Fitting a minibinder to thioredoxin

A tryptophan on a loop, just ahead of a cysteine, is the most distinctive residue of this site on thioredoxin from an Alphaproteobacteria bacterium. The design facing it is a helical minibinder of 82 residues.

Target sequence: MKVINDGEFAAEIQNSDVPVLVDFFAEWCSPCRQLTPVLEEVSNELGGKLKVVKMNIDDSPETPTNFGVRGIPTLIMFKNGEAVATHTGAMTKSKLTAWLNEQLD

Starting binder sequence: EEFFEEEFGLEGFSPERRRFLRRLRRRLERLAEEFGLTEEERFILVRKVMRIAVRIPFEEDMLMMHAKYRVKKLLRERARRQ

Predicted complex (target, then binder):
């Protein structure tokens, strides 16, 4: 999964032909590290239906502030350049899959 | 102390937010003492956590998770140098 910074964010969201899921994380965040392999599994199962990128809030604090992130991990889904869903906290694979399917359908 | 508050811009926050940030700083200093950090290590810990605290309004529990991560990392680096 690609890690993007504050300068790359707008282009990654606007230039995508599919919805973009942004995972806000930090290296010091244990639940963030637990979420990463779960997110990889579900992303692979969805194939090309979803683009997943990560943002390290230590290196890129502007975007999480602009979108009201108050905890990590936080997942925000973007469709057509607009935030359409937010989830804060780690999730099991089954919960993540259900949440993503709700947003993609 | 006064230079610390000026560096992180505490005067620009509400009284409630200033109180929170001051309390957080004290808690970080106590954590450093509990684990026997050097003065240099304590300054690193406090500054790294406070830089995030003033930019993103995390709850105290999340900031303390960051702090504990930094303590562990600092102690590992110290052990490696010995």
């Amino acid at each position: 999964m690609k890690v993007i910074n504050d300068g790359e964010f707008a282009a990654e969201i606007q230039n995508s032909d599919v919805p973009v899921l942004v995972d806000f994380f930090a290296e010091w965040c244990s639940p963030c590290r637990q979420l990463t392999p779960v997110l990889e599994e579900v992303s692979n199962e969805l194939g090309g239906k979803l683009k997943v990128v990560k943002m390290n809030i230590d290196d890129s604090p502007e975007t999480p502030t602009n979108f009201g992130v108050r905890g990590i991990p936080t997942l925000i889904m973007f469709k057509n350049g607009e935030a359409v869903a937010t989830h804060t906290g780690a999730m099991t694979k089954s919960k993540l899959t259900a949440w993503l399917n709700e947003q993609l359908d | 102390e006064e230079f610390f508050e000026e560096e992180f811009g505490l005067e620009g926050f509400s009284p409630e937010r200033r109180r929170f940030l001051r309390r957080l700083r004290r808690r970080l200093e106590r954590l450093a003492e509990e684990f026997g950090l050097t003065e240099e290590e304590r300054f690193i810990l406090v500054r790294k956590v406070m830089r995030i605290a003033v930019r993103i309004p995390f709850e105290e529990d999340m900031l303390m998770m960051h702090a504990k991560y930094r303590v562990k990392k600092l102690l590992r680096e110290r052990a490696r140098r010995q």

All structures and binding outcomes here are computed predictions, not measurements. Each trial edits the parent, meaning the best design so far, and every edit is in the binder.

Q: In trial 1, which direction does predicted binding move with Pro57→Trp?

A: Downward. The binder's loop proline rests against target Arg70, which tryptophan only grazes despite its size. Proline restricts the backbone, so the edit may also loosen the loop. The starting design remains the parent.

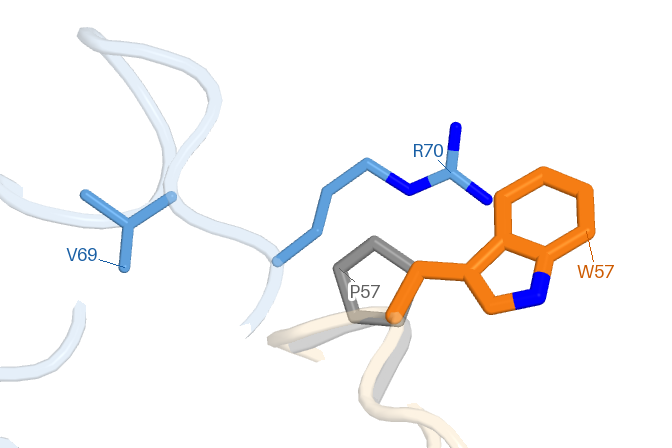
Pro57→Trp, with the old side chain in gray, the new one in orange, and target Val69 and Arg70 in blue. Each close-up shows one of several predicted models, with close polar atoms joined by dashes; the text goes by what most predictions agree on, which may be fewer bonds.

Q: In trial 2, would you expect Met65→Gln to help the binder engage the target?

A: No, it is predicted to hinder engagement. From helix 4, the methionine lies against target Cys29 and Pro31, whereas glutamine just brushes target Trp28, Cys29 and Ser30. A polar amide probably suits this largely nonpolar patch poorly. Methionine stays.

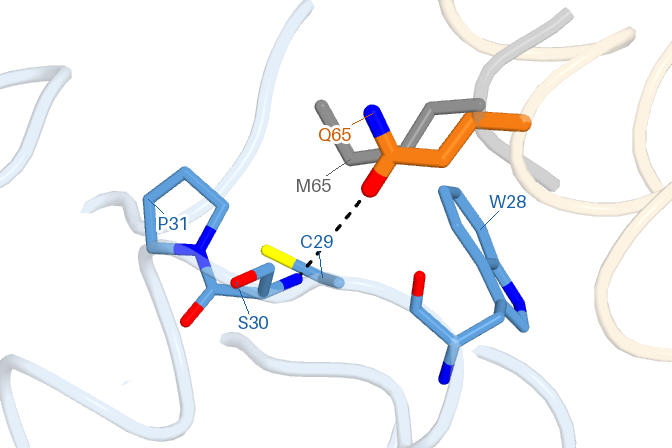
Met65→Gln beside target Trp28, Cys29, Ser30 and Pro31.

Q: In trial 3, is modelled binding lower or higher after Met62→Glu and Tyr69→Trp?

A: Lower. Both edits sit in helix 4. Glutamate largely gives up the methionine's packing against target Trp28 and Ile72, while tryptophan keeps the tyrosine's contacts with target Glu27 and Trp28. Binder Ile52 also loses target Ile57. Placing a charge against nonpolar groups is a plausible cause, but neither edit is isolated, and both are dropped.

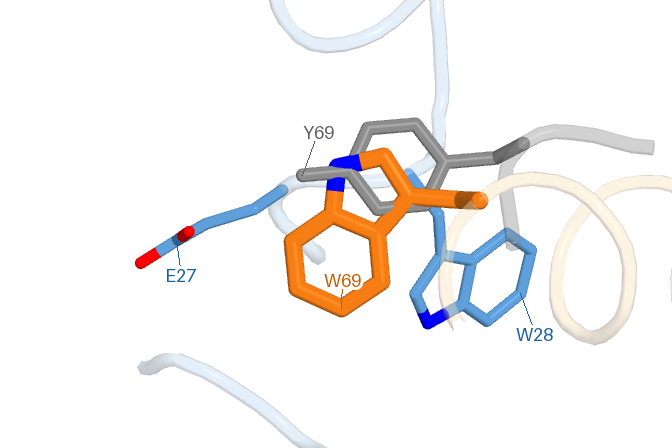
Tyr69→Trp beside target Glu27 and Trp28.

Q: For trial 4, suppose Phe58→Leu were present. Would the design be a poorer binder?

A: No, it is predicted to be a better one. In the binder's loop, leucine keeps the phenylalanine's contacts with target Trp28, Ile57 and Arg70 but gives up Gly71 and Ile72. Binder Glu59 now leans on target Arg70 and forms a backbone-to-backbone hydrogen bond with it. Binder Met62 reaches target Gly71, though binder Ile52 loses target Ile57. The smaller side chain, still hydrophobic, may let the loop settle more favorably. This design becomes the parent.

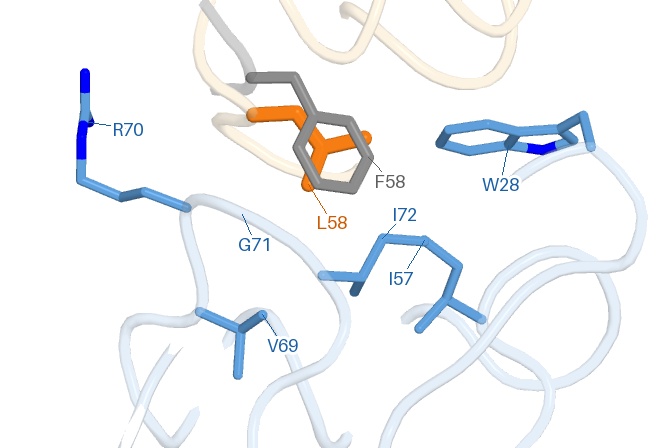
Phe58→Leu among target Trp28, Ile57, Arg70, Gly71 and Ile72.

Q: In trial 5, which way does computed binding move with Met65→Thr?

A: Downward. The parent's methionine spans target Trp28, Cys29 and Pro31, while threonine scarcely reaches Trp28 and seems too short to cover the patch. Binder Pro57 gains a contact with target Thr65, but the edit is not kept.

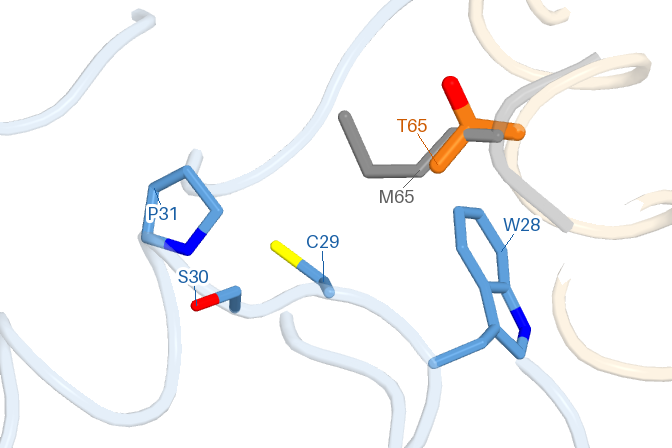
Met65→Thr near target Trp28, Cys29 and Pro31.

Q: In trial 6, would you expect His66→Val to help engagement?

A: No, it is predicted to hinder it greatly. Both side chains touch target Trp28 from helix 4, and binder Pro57 gains target Thr65, so the contacts do not explain the drop. Histidine's flat ring or its hydrogen-bonding ability may matter. The parent stands.

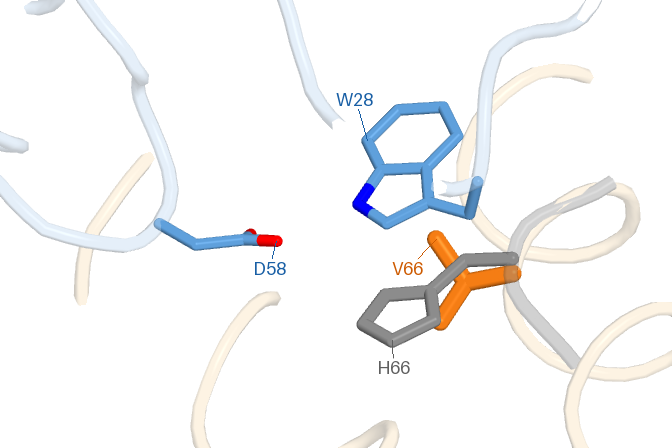
His66→Val with target Trp28 and Asp58.

Q: In trial 7, is predicted binding lower or higher after Met62→Asp and His66→Tyr?

A: Much lower. Aspartate keeps target Gly71 and hydrogen-bonds to the backbone of target Ile72, but loses the methionine's packing against Trp28 and Ile72. Tyrosine still meets target Trp28, while binder Met65 loses target Pro31. Lost nonpolar contact may outweigh the new bond, although either edit could be responsible. Neither is kept.

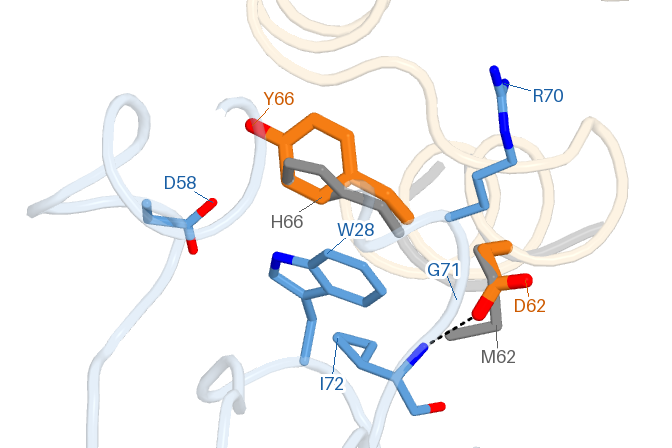
Met62→Asp and His66→Tyr with target Trp28, Gly71 and Ile72.

Q: For trial 8, suppose Ile56→Val and Leu58→Thr were present. Would the design bind more poorly?

A: Yes, far more poorly in the prediction. In the parent's loop, Ile56 touches target Ile57 and Pro61, and Leu58 touches target Trp28, Ile57 and Arg70. The edited binder cannot be placed reliably, so there are no new contacts to interpret. This trial alone cannot separate the edits, and the parent is unchanged.

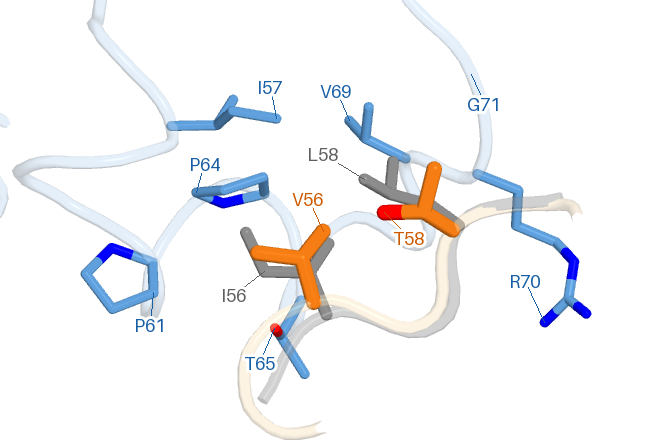
Ile56→Val and Leu58→Thr with target Ile57, Pro61 and Arg70.

Q: In trial 9, which direction does modelled binding take with Leu58→Asp and His66→Asn?

A: Steeply downward. Both original side chains lie against target Trp28, and no dependable binding arrangement emerges after the edits. Burying a charge in the leucine's place could be costly, as could losing the histidine ring. Both edits are discarded.

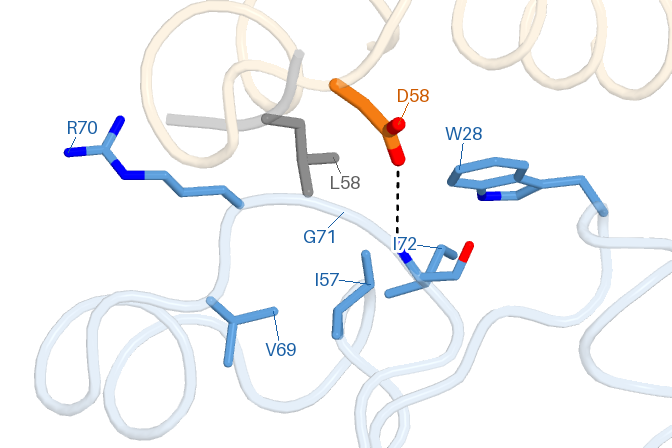
Leu58→Asp among target Trp28, Ile57 and Arg70.

Q: In trial 10, would you expect Ile56→Leu with Leu58→Ala to help?

A: No, the pair is predicted to hinder engagement severely, and the binder's position on the target is again uncertain. Alanine removes most of the side chain that reaches target Trp28, Ile57 and Arg70, perhaps leaving a gap, while leucine changes the shape facing target Ile57 and Pro61. The parent is retained.

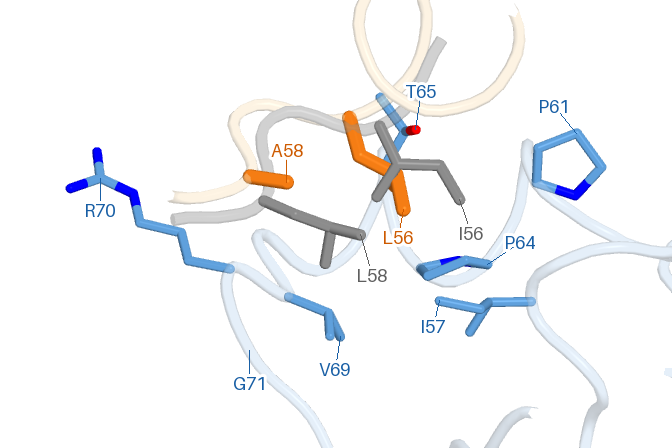
Ile56→Leu and Leu58→Ala with target Ile57, Pro61 and Arg70.

Q: In trial 11, is computed binding lower or higher after Met62→Phe?

A: Neither; it is essentially the same. Phenylalanine covers target Trp28, Gly71 and Ile72 just as methionine does. Together with the poorer designs carrying acidic residues here, this suggests that nonpolar bulk matters more than exact shape. The parent keeps methionine.

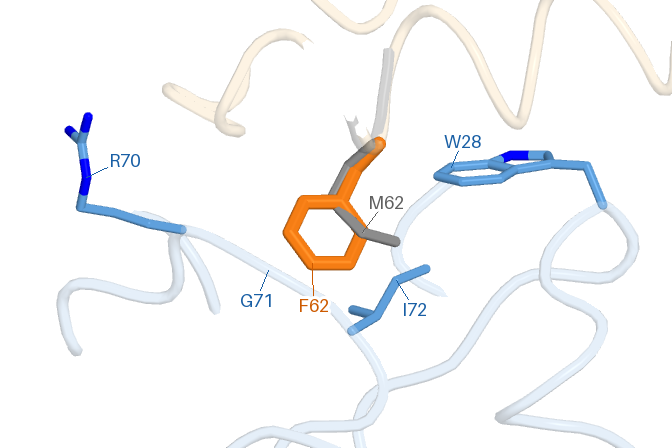
Met62→Phe beside target Trp28, Gly71 and Ile72.

Q: For trial 12, suppose His66→Asp were present. Would the design become a poorer binder?

A: Yes, it is predicted to be a far poorer one. Aspartate still touches target Trp28, so contact alone gives no explanation. Like valine, it may be a poor substitute for a ring beside the target's indole, and its charge is costly to shield from water. Histidine stays.

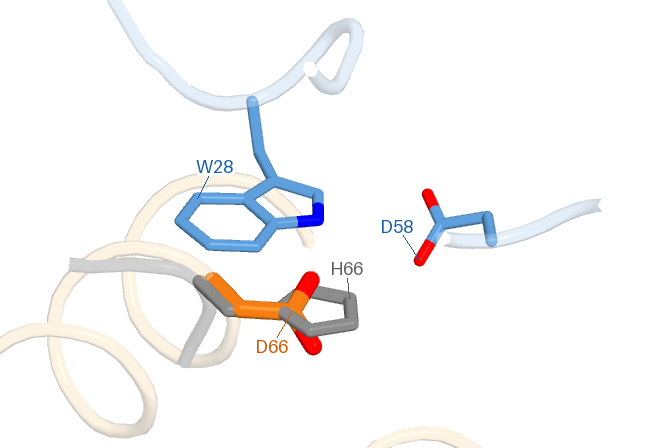
His66→Asp with target Trp28 and Asp58.

Q: In trial 13, which way does predicted binding move with Met65→Gln, now that the parent carries Leu58?

A: Sharply downward. Methionine's contacts with target Trp28, Cys29 and Pro31 disappear, and glutamine makes no lasting contact of its own. Its poor showing in both backgrounds supports a preference for a long nonpolar side chain. The edit is dropped.

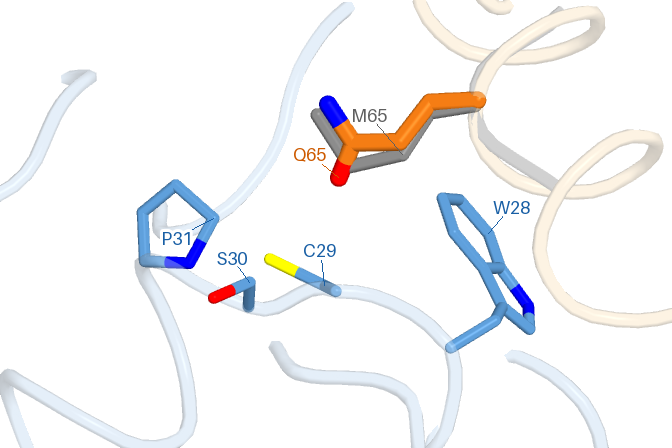
Met65→Gln near target Trp28, Cys29 and Pro31.

Q: In trial 14, would you expect Ile56→Leu alone to help engagement?

A: No, it is predicted to hinder it. Leucine keeps target Ile57 but trades target Pro61 for Pro64 and Thr65. Binder Ile52, Pro57 and Leu58 gain target Ile57, Arg70 and Gly71, respectively. However, binder Leu58 loses target Ile57, and binder Glu59 loses both its packing and its backbone hydrogen bond with target Arg70. Moving the side chain's branch point seems to disturb the loop. The parent stands.

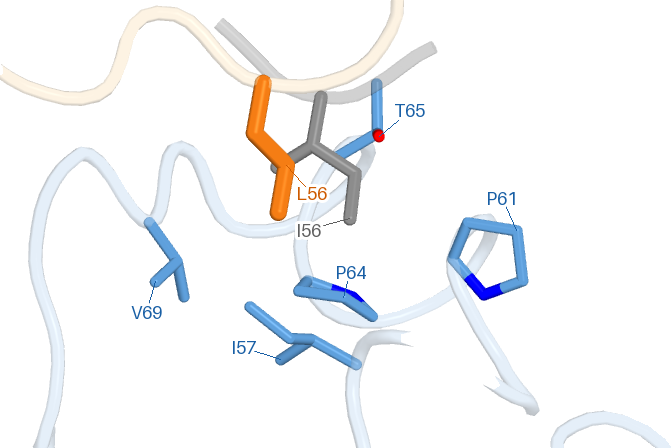
Ile56→Leu among target Ile57, Pro61, Pro64 and Thr65.

Q: In trial 15, is modelled binding lower or higher after Ile56→Val alone?

A: Higher. Valine keeps target Pro61 and exchanges target Ile57 for Pro64. Binder Ile52 regains target Ile57, binder Pro57 meets target Thr65, and binder His66 gains a hydrogen bond to target Trp28. Valine branches next to the backbone as isoleucine does, and may preserve the loop's shape with less bulk. The result also points to Leu58→Thr as the damaging edit in trial 8. This design becomes the parent.

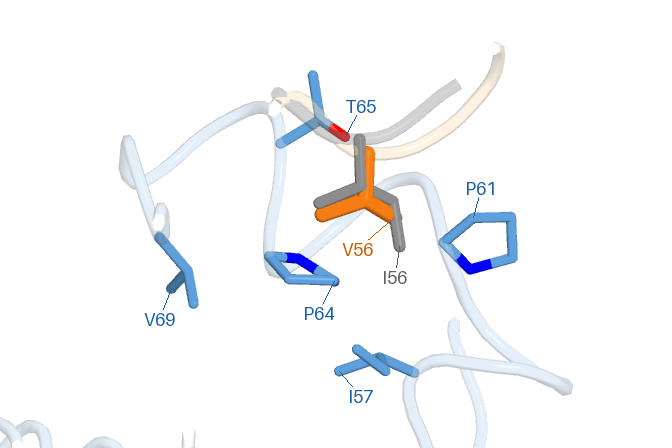
Ile56→Val among target Ile57, Pro61, Pro64 and Thr65.

Q: For trial 16, suppose Ile52→Thr and Leu75→Arg were present. Would the design be a poorer binder?

A: No, it is predicted to be a better one. In helix 3, threonine replaces packing against target Ile57 with a hydrogen bond to target Asp58, whose backbone also gains a hydrogen bond from binder Arg55. Position 75, in helix 4, makes no persistent target contact as leucine or arginine. The new bonds are a plausible explanation, but an indirect contribution from Arg75 cannot be excluded. Both edits are kept.

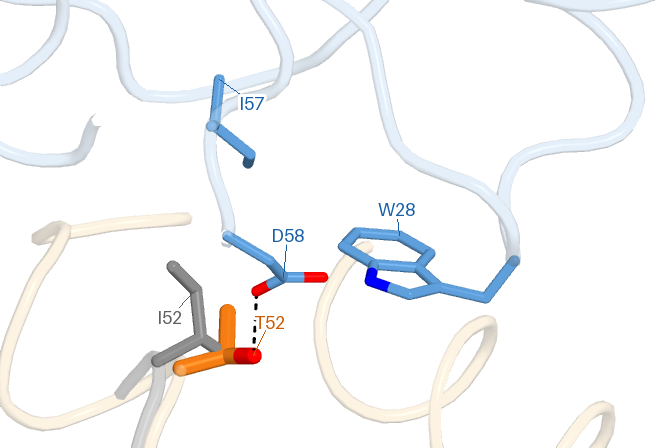
Ile52→Thr with target Trp28, Ile57 and Asp58.

The best design overall carries Ile52→Thr, Ile56→Val, Phe58→Leu and Leu75→Arg. It is predicted to bind far better than the starting design, and its interface is modelled with confidence.

Final binder sequence: EEFFEEEFGLEGFSPERRRFLRRLRRRLERLAEEFGLTEEERFILVRKVMRTAVRVPLEEDMLMMHAKYRVKKLRRERARRQ

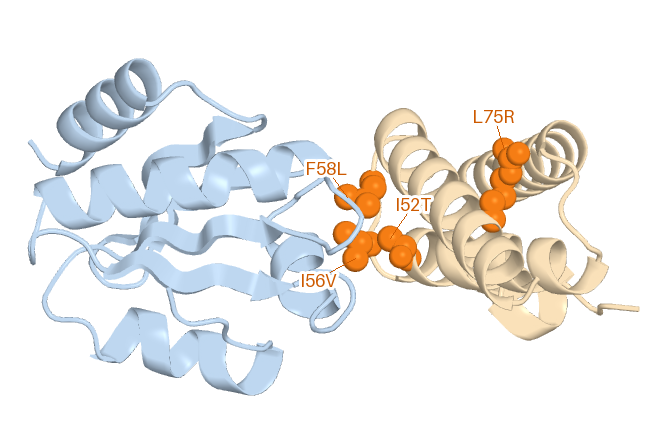
The final complex, with the target in pale blue, the binder in pale orange, and side chains that differ from the start as orange spheres.

The predictions favor a binder that surrounds target Trp28. On helix 4, that means methionine or phenylalanine at 62, methionine at 65 reaching target Cys29 and Pro31, and histidine at 66. In the binder's loop, they favor valine at 56, proline at 57 and leucine at 58, with the backbone hydrogen-bonded to target Arg70.

Polar contacts complete the modelled interface, though their separate contributions are untested. Binder Thr52 and Arg55 bond to target Asp58, binder Glu59 forms a salt bridge with target Arg70, and binder Tyr69 and Lys73 pair with target Glu27.

The predictions argue against leucine at binder position 56, tryptophan at 57, small or polar residues at 58, glutamine or threonine at 65, and valine or aspartate at 66. Acidic residues at 62 also look unfavorable, although that evidence comes only from paired edits.